The target is the ribonuclease P protein component from a Flavobacteriaceae bacterium.

Target sequence: MIIFMSVRKRIQIKKLKGKSTIDLLFEKGKVIRSKRLLLLSIKKPNKSIYHSGVSVPKKLFKKAVDRNRIKRQMRVAIAKLDESRLFEGYGMLTYRSNEKPSVKVLKEEIDTMFVSLKKD

Starting binder sequence: QEEEEEEEEDSEELRRELERLLRRFRRRYGPEEAAIIIEMAREFGMSLSSFISFVRALLNAPPGDDIVVAQ

Predicted complex (target, then binder):
């Protein structure tokens, strides 16, 4: 049995910050949509960091407690991704469903989106 | 003063382009989806040019825009 040797680039997750970076993400980012999510991304090799941002529209959830809960669920789902899914760069993930999610459903959907992004 | 006038003219041109794009988006995805992306623009303080680029990217999505959603 041949064991594949993997060369792993450890990618840390840090918070997406900076108005100009977020604006650039909307201006030039690649858009991926799923049933419940929208991902904007820019791949940029730099220090093995994925800069992660999450958003939940007030239009869909008027109560701040609900929006904050979903944001936390999204962050946990991203933190649970296999390291091979992450890339160096920036990502903004927006929830776009009227239904309150579970972490399990979010992780499955986010995983599929990130697999799709890596194939491109 | 001259910078403000140029910005006003540029902003008007950008607003007209945005209106055209939002009509196409609303027609394709419905008014509910349009309201969500407009809210995002306000929440994140998108410039007019960035919002235009964002809407164009959404409209230029690959064939089968809902493929990921179905799974």
């Amino acid at each position: 049995m041949i064991i594949f040797m993997s060369v792993r680039k450890r990618i840390q997750i840090k918070k997406l910050k900076g108005k100009s970076t977020i604006d650039l993400l909307f201006e030039k980012g690649k858009v991926i949509r799923s049933k419940r999510l929208l991902l904007l991304s820019i791949k940029k090799p730099n220090k093995s960091i994925y800069h992660s941002g999450v958003s939940v529209p007030k239009k869909l959830f008027k109560k701040a407690v609900d929006r904050n809960r979903i944001k936390r669920q999204m962050r946990v789902a991203i933190a649970k991704l296999d390291e091979s899914r992450l890339f160096e760069g920036y990502g903004m993930l927006t929830y776009r469903s009227n239904e309150k999610p579970s972490v399990k459903v979010l992780k499955e959907e986010i995983d599929t989106m990130f697999v799709s992004l890596k194939k491109d | 003063q001259e910078e403000e006038e140029e910005e006003e003219e540029d902003s008007e041109e950008l607003r007209r382009e945005l209106e055209r794009l939002l009509r196409r988006f609303r027609r394709r995805y419905g008014p509910e989806e349009a309201a969500i992306i407009i809210e995002m623009a306000r929440e994140f303080g998108m410039s007019l040019s960035s919002f235009i680029s964002f809407v164009r990217a959404l409209l230029n999505a690959p064939p089968g825009d809902d493929i990921v959603v179905a799974q």

All structures and binding effects described here are computed, and only experiments could confirm them.

The first step is M40V, in the binder's second helix, where methionine lies against the target's F26 and T94. Predicted binding is greatly reduced, and the starting design remains the incumbent. No reliable bound arrangement emerges. Valine is shorter and branches close to the backbone, so it probably cannot reach the same surface, and it also suits a helix less well.

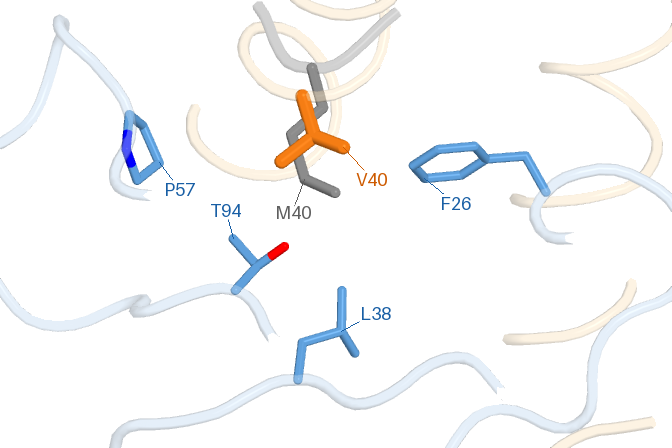
M40V near target F26, L38 and T94, with the old side chain gray, the new one orange and target residues blue. In every panel, a dashed line is a polar contact in that particular model; only those that persist from model to model count as bonds in the text.

Step 2 is Y29Q/E33Q/A70N. In the binder's first helix, Y29 rests against the target's R33 and hydrogen-bonds to it. E33, in the second helix, forms a salt bridge with target R96, while A70, in the tail, has no lasting contact. The variant ranks far lower. Its placement is uncertain. Weakening the hold on both arginines at once may be costly, but the replacements cannot be judged separately here.

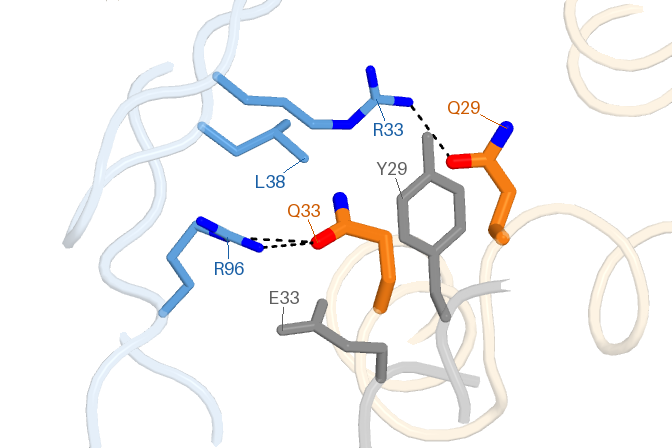
Y29Q and E33Q with target R33, L38 and R96.

Step 3 tries A35F/F44Y/V69T. In the second helix, A35 touches target K59, and F44 nestles among target I22, F26, S55 and M92. The tail's V69 is free of the interface. Together, the replacements are predicted to destabilize the complex severely. With no dependable structure to inspect, crowding at position 35 and a poorly accommodated hydroxyl at 44 are only possibilities.

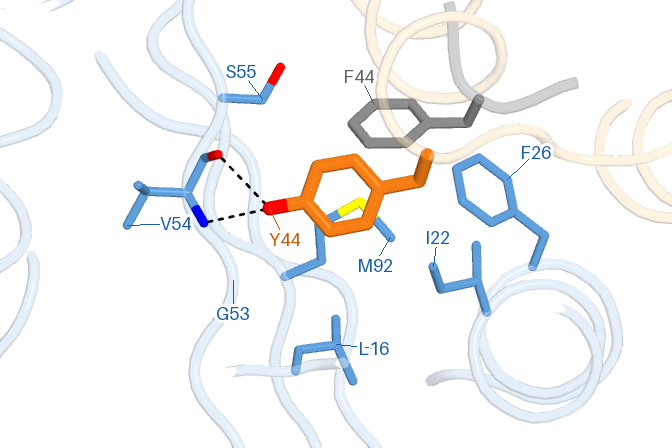
F44Y among target I22, F26, S55 and M92.

Step 4 is S50A, in the third helix, where serine hydrogen-bonds to the target's D23 and touches its E27. Predicted binding is improved, and this design becomes the incumbent. Alanine keeps the E27 contact and gives up the hydrogen bond. Its stronger helix preference may outweigh that loss, since an exposed hydrogen bond competes with water and often contributes little.

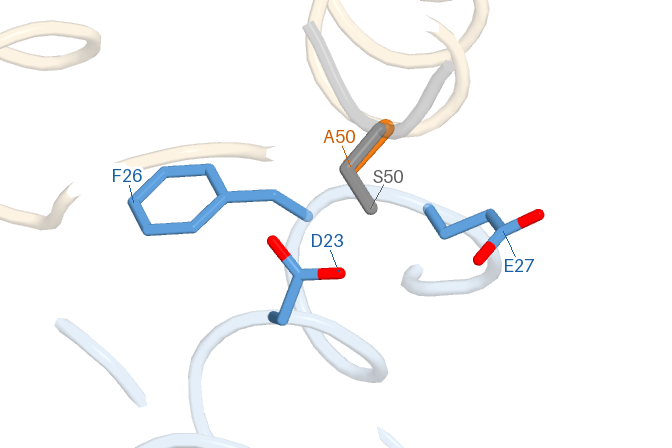
S50A beside target D23, F26 and E27.

Step 5, now carrying A50, is E33A/F54V/V68A. Binder E33 pairs with target R96, F54 in the third helix covers target F26, L38 and L40, and the tail's V68 has no regular partner in this incumbent. The modelled interaction gets much weaker. The binder cannot be placed with confidence. Removing a salt bridge while shrinking a central hydrophobic side chain plausibly takes away too much support.

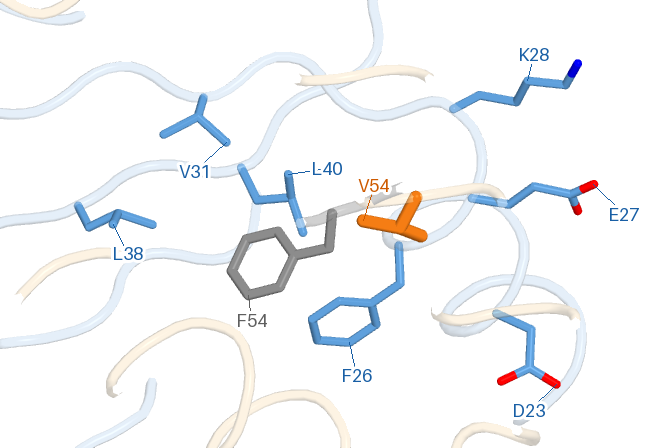
F54V near target F26, V31, L38 and L40.

Step 6 takes Y29Q alone, replacing the tyrosine that both leans on and hydrogen-bonds to target R33. Predicted binding is essentially unchanged, so the incumbent stays. Glutamine retains a hydrogen bond, and the backbone of binder A61 gains one to the same arginine. The aromatic ring appears dispensable in this setting.

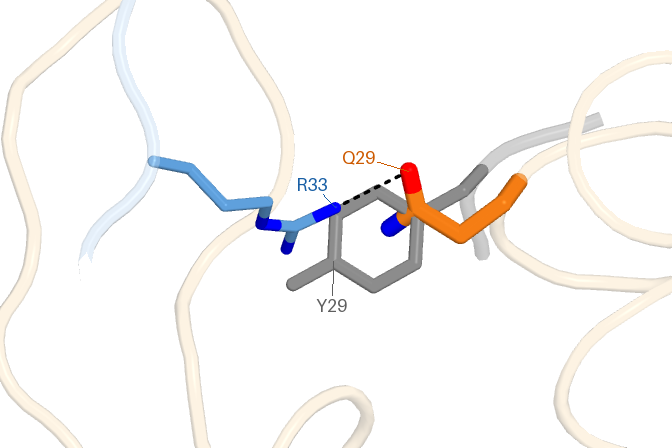
Y29Q next to target R33.

Step 7, I67V, shortens a tail residue that lies against target S34, T112 and M113. The variant ranks level with the incumbent and is not kept. Valine settles against target I32 instead. That easy exchange of partners suggests an adaptable contact with no strict need for a particular shape.

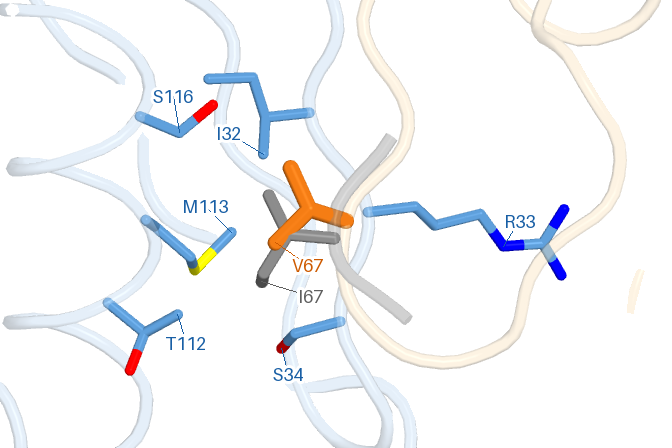
I67V with target I32, S34, T112 and M113.

Step 8 combines E33Q/F44H/M46L. Binder E33 makes the salt bridge to target R96, F44 sits among target I22, F26, S55 and M92, and M46, in the loop after the second helix, touches target F26. The combination is computed to be strongly favorable and becomes the incumbent, with A50 retained.

Q33 now hydrogen-bonds to target R96. H44 keeps the contacts with I22, F26 and M92 but not S55, and L46 still meets F26. Elsewhere, binder A50 gains contact with target D23, while binder E39 loses its packing against target K59. Leucine may provide a less flexible hydrophobic surface than methionine, but these modest differences do not clearly explain the gain or assign it to one replacement.

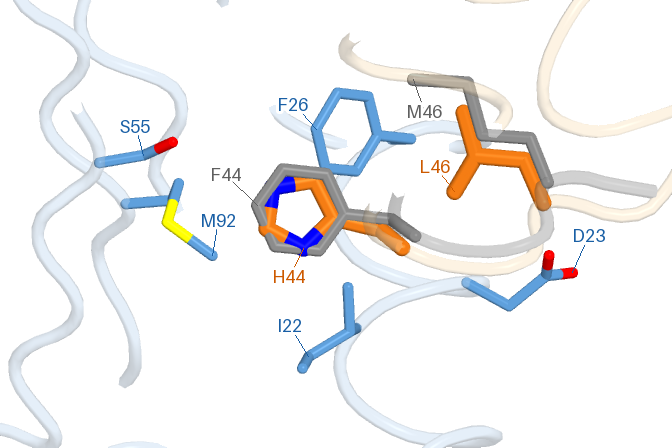
F44H and M46L around target I22, F26, S55 and M92.

Step 9 applies Y29Q/S53A/A61I to this new incumbent. Binder Y29 hydrogen-bonds to target R33, S53 in the third helix touches target E27, and the loop residue A61 only grazes R33. There is no appreciable change in predicted binding. Q29 largely lets go, A53 keeps the E27 contact, and I61 reaches target V31 and R33. The tail adds contacts while binder M40 loses target L38, so gains and losses may cancel.

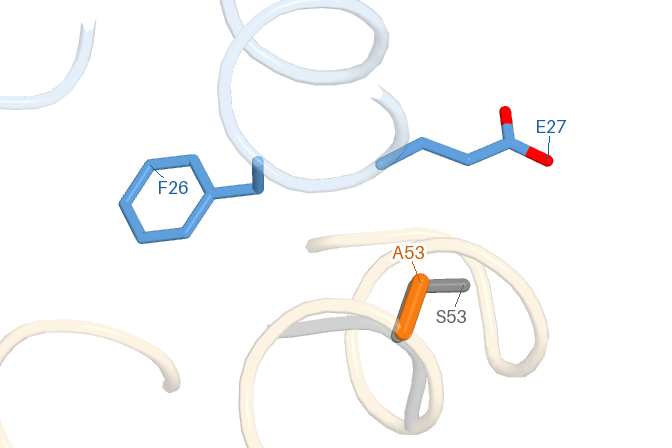
S53A near target F26 and E27.

Step 10 is E32Y, at a second-helix position that just brushes target L60. The modelled interaction stays about as strong. Tyrosine hydrogen-bonds to the backbone of target K59, the binder moves on the surface, and its tail makes backbone hydrogen bonds to target R96. Binder M40 and I67 lose target L38 and S34, respectively. Extra hydrogen bonds need not help when existing packing is given up.

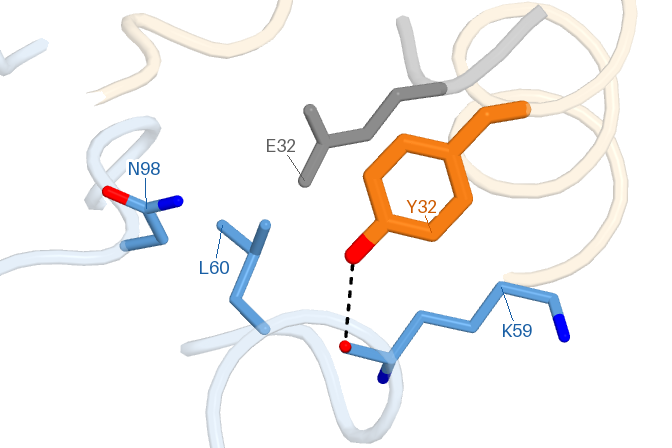
E32Y near target K59, L60 and N98.

Step 11 is E2N/H44F/I67V. Binder E2, in the first helix, is away from the interface, H44 touches target I22, F26 and M92, and I67 touches target S34. The ranking hardly moves. N2 remains unengaged, V67 makes only glancing contact, and F44 recovers the contact with target S55. Either ring seems acceptable at 44, which argues against histidine being the main source of the gain in step 8.

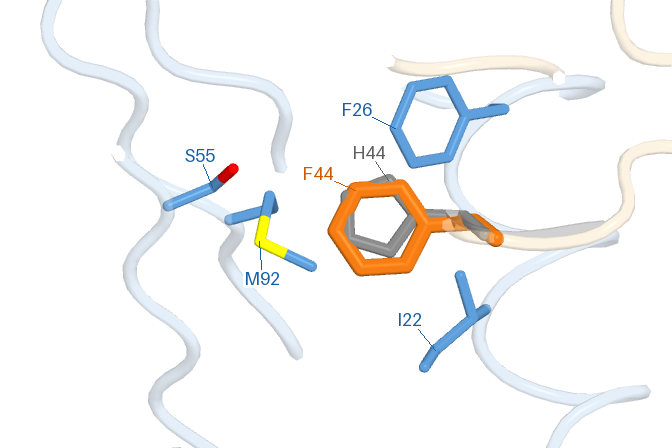
H44F among target I22, F26, S55 and M92.

Step 12 introduces E39F/L46F/D65F. In the second helix, E39 lies along target P57 and K58 and hydrogen-bonds to the backbone of K58 and K59. Binder L46 touches target F26, and the tail's D65 has no settled contact. Predicted binding falls sharply. No trustworthy complex is obtained. Phenylalanine cannot replace glutamate's hydrogen bonds, making E39F a likely contributor, although crowding at 46 could also matter.

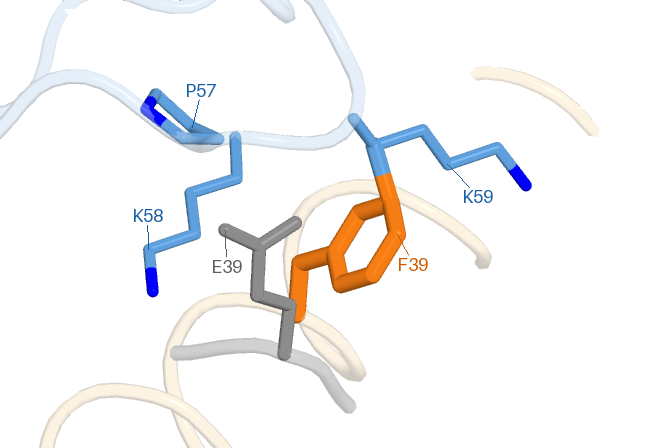
E39F beside target P57, K58 and K59.

Step 13 returns to I67V alone, in an incumbent whose isoleucine touches target S34. The replacement is computed to be neutral. Valine now meets target I32, R33, S34 and M113. Touching more residues brings no evident benefit, perhaps because this part of the tail is only loosely held.

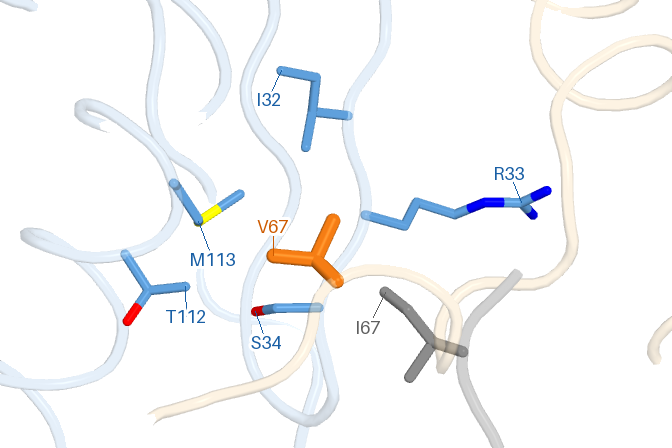
I67V with target I32, R33, S34 and M113, the old binder superimposed on the new pose.

Step 14 is L46I/F54I/A57R. Binder L46 touches target F26, while in the third helix F54 covers target F26, L38 and L40, and A57 meets target V31. Predicted binding holds steady. I46 touches target D23 and F26, and I54 keeps F26 but trades the leucines for V31. The new arginine hydrogen-bonds to the backbone of target F26, E27 and G29, near the end of a helix. These bonds may compensate for the smaller side chain at 54, so F54I cannot be assumed harmless alone.

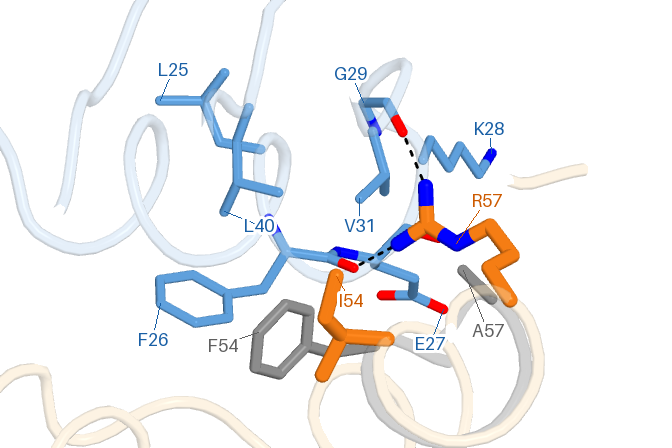
F54I and A57R near target F26, E27, G29, V31 and L40.

Step 15 tests E32N/F54R/L58D. Binder E32 skims target L60, and F54 covers the patch of target F26, L38 and L40. L58, in the third helix, rests against target R33 and hydrogen-bonds to it through the backbone. This set is computed to be highly unfavorable. The binder repositions, with N32 scarcely engaged, R54 bonding to the backbone of target F26 and G29, and D58 forming a salt bridge with R33. Binder R54 and M40 both lack the former contact with target L38. Placing charges where hydrophobic side chains sat probably costs more than the new bonds repay.

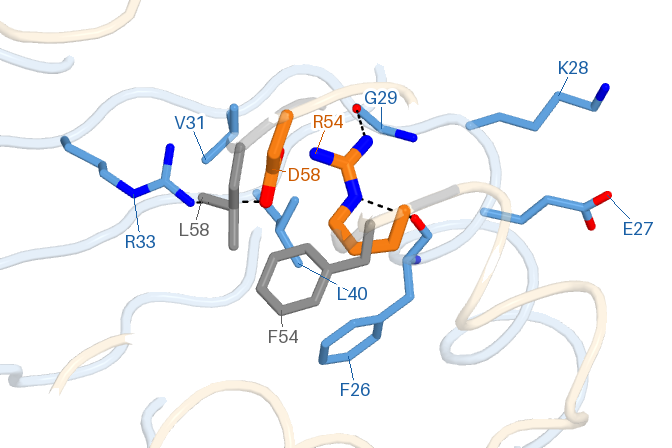
F54R and L58D with target F26, G29, R33 and L40.

Step 16 is Q33E/E43D/A70M. In the second helix, Q33 hydrogen-bonds to target R96 and E43 to target S55, while A70 has no persistent partner. The design ranks alongside the incumbent. E33 forms salt bridges with target R33 and R96, the shorter D43 loses S55, and M70 stays unengaged. The changes may offset one another, or charge at binder position 33 may simply matter little.

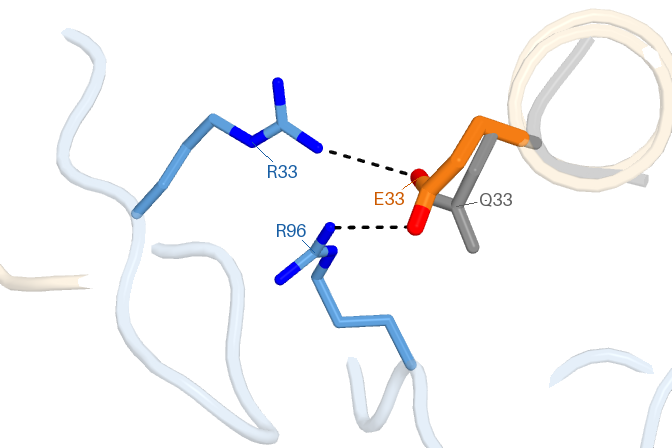
Q33E with target R33 and R96.

Step 17 takes A70N alone, at a tail position with no consistent target contact. Predicted binding is unaffected. Asparagine finds no lasting partner either. Each replacement from step 2 has now been tolerated in another setting, suggesting that the earlier loss depends on their combination or on the rest of the binder.

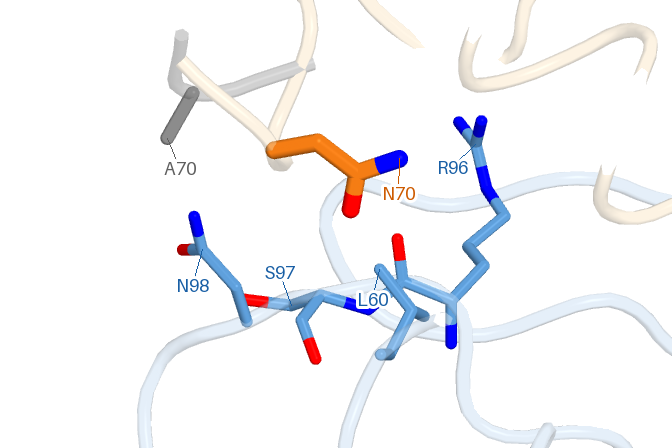
A70N near target R96, S97 and N98, the old binder superimposed on the new pose.

Step 18, V68L, enlarges another tail residue that has no stable contact. It is predicted neither to stabilize nor to destabilize the complex. Leucine only brushes target R96, and neighboring binder I67 loses target S34, which again fits a loosely held tail.

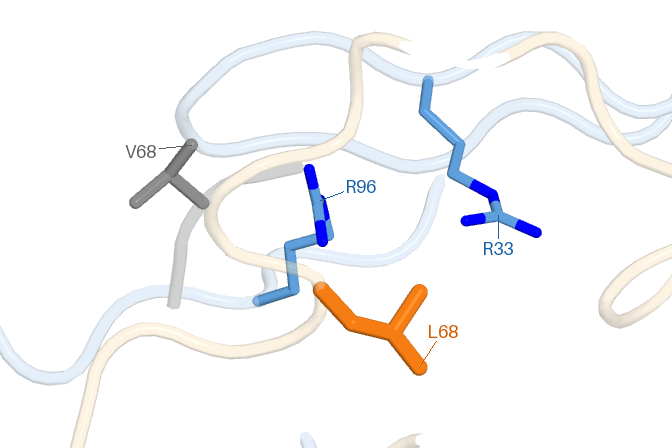
V68L near target R33 and R96, the old binder superimposed on the new pose.

Step 19 is Q1N, at the binder's amino terminus, clear of the target. The modelled interaction is no stronger or weaker. Asparagine also stays clear, as expected for a conservative replacement outside the interface.

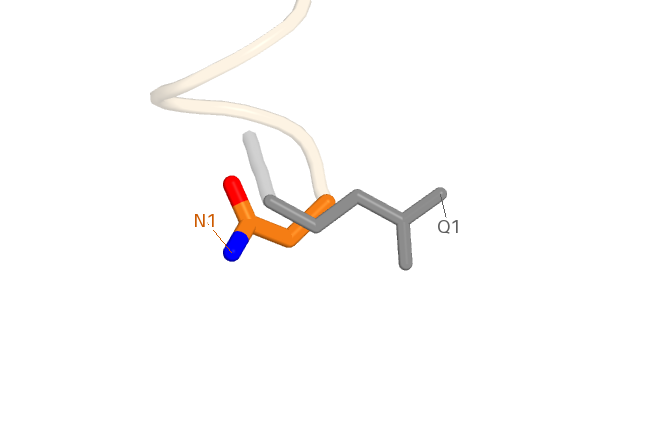
Q1N, with no target residue close enough to draw, the old binder superimposed on the new pose.

The best design overall comes from step 8 and carries E33Q/F44H/M46L/S50A. It ranks far higher than the start, and its interface is predicted with confidence.

Final binder sequence: QEEEEEEEEDSEELRRELERLLRRFRRRYGPEQAAIIIEMAREHGLSLSAFISFVRALLNAPPGDDIVVAQ

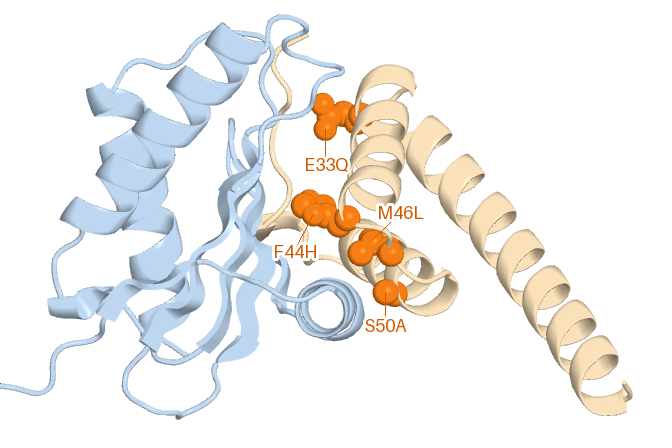
The final complex, with the target pale blue, the binder pale orange and side chains that differ from the start as orange spheres.

The predictions favor a binder that covers the target's F26 and the hydrophobic surface around it, including I22, L38, L40 and M92. Binder positions 40, 44, 46 and 54 carry this core. The preferred side chains are a long, flexible methionine at 40, histidine or phenylalanine at 44, leucine or a similar aliphatic residue at 46, and a large hydrophobic residue at 54. Alanine is favored over serine at 50, facing target D23 and E27, and is the only improvement traced to a single replacement.

Around this core, the favored design keeps I36 against the target's P57 to L60 loop, E39 bonded to that loop's backbone, and L58 against target R33. Binder position 33 accepts glutamine or glutamate as a partner for target R96. Position 29, the amino terminus and the tail show latitude, but changes there bring no predicted gain.

The clearest thing to avoid is valine at 40. With less certainty, because they come from combined replacements, the predictions also argue against valine or arginine at 54, aspartate at 58, tyrosine at 44, and phenylalanine at 35, 39 or 46. Overall, they favor preserving close hydrophobic coverage of the target's F26 over adding polar bonds at its edges.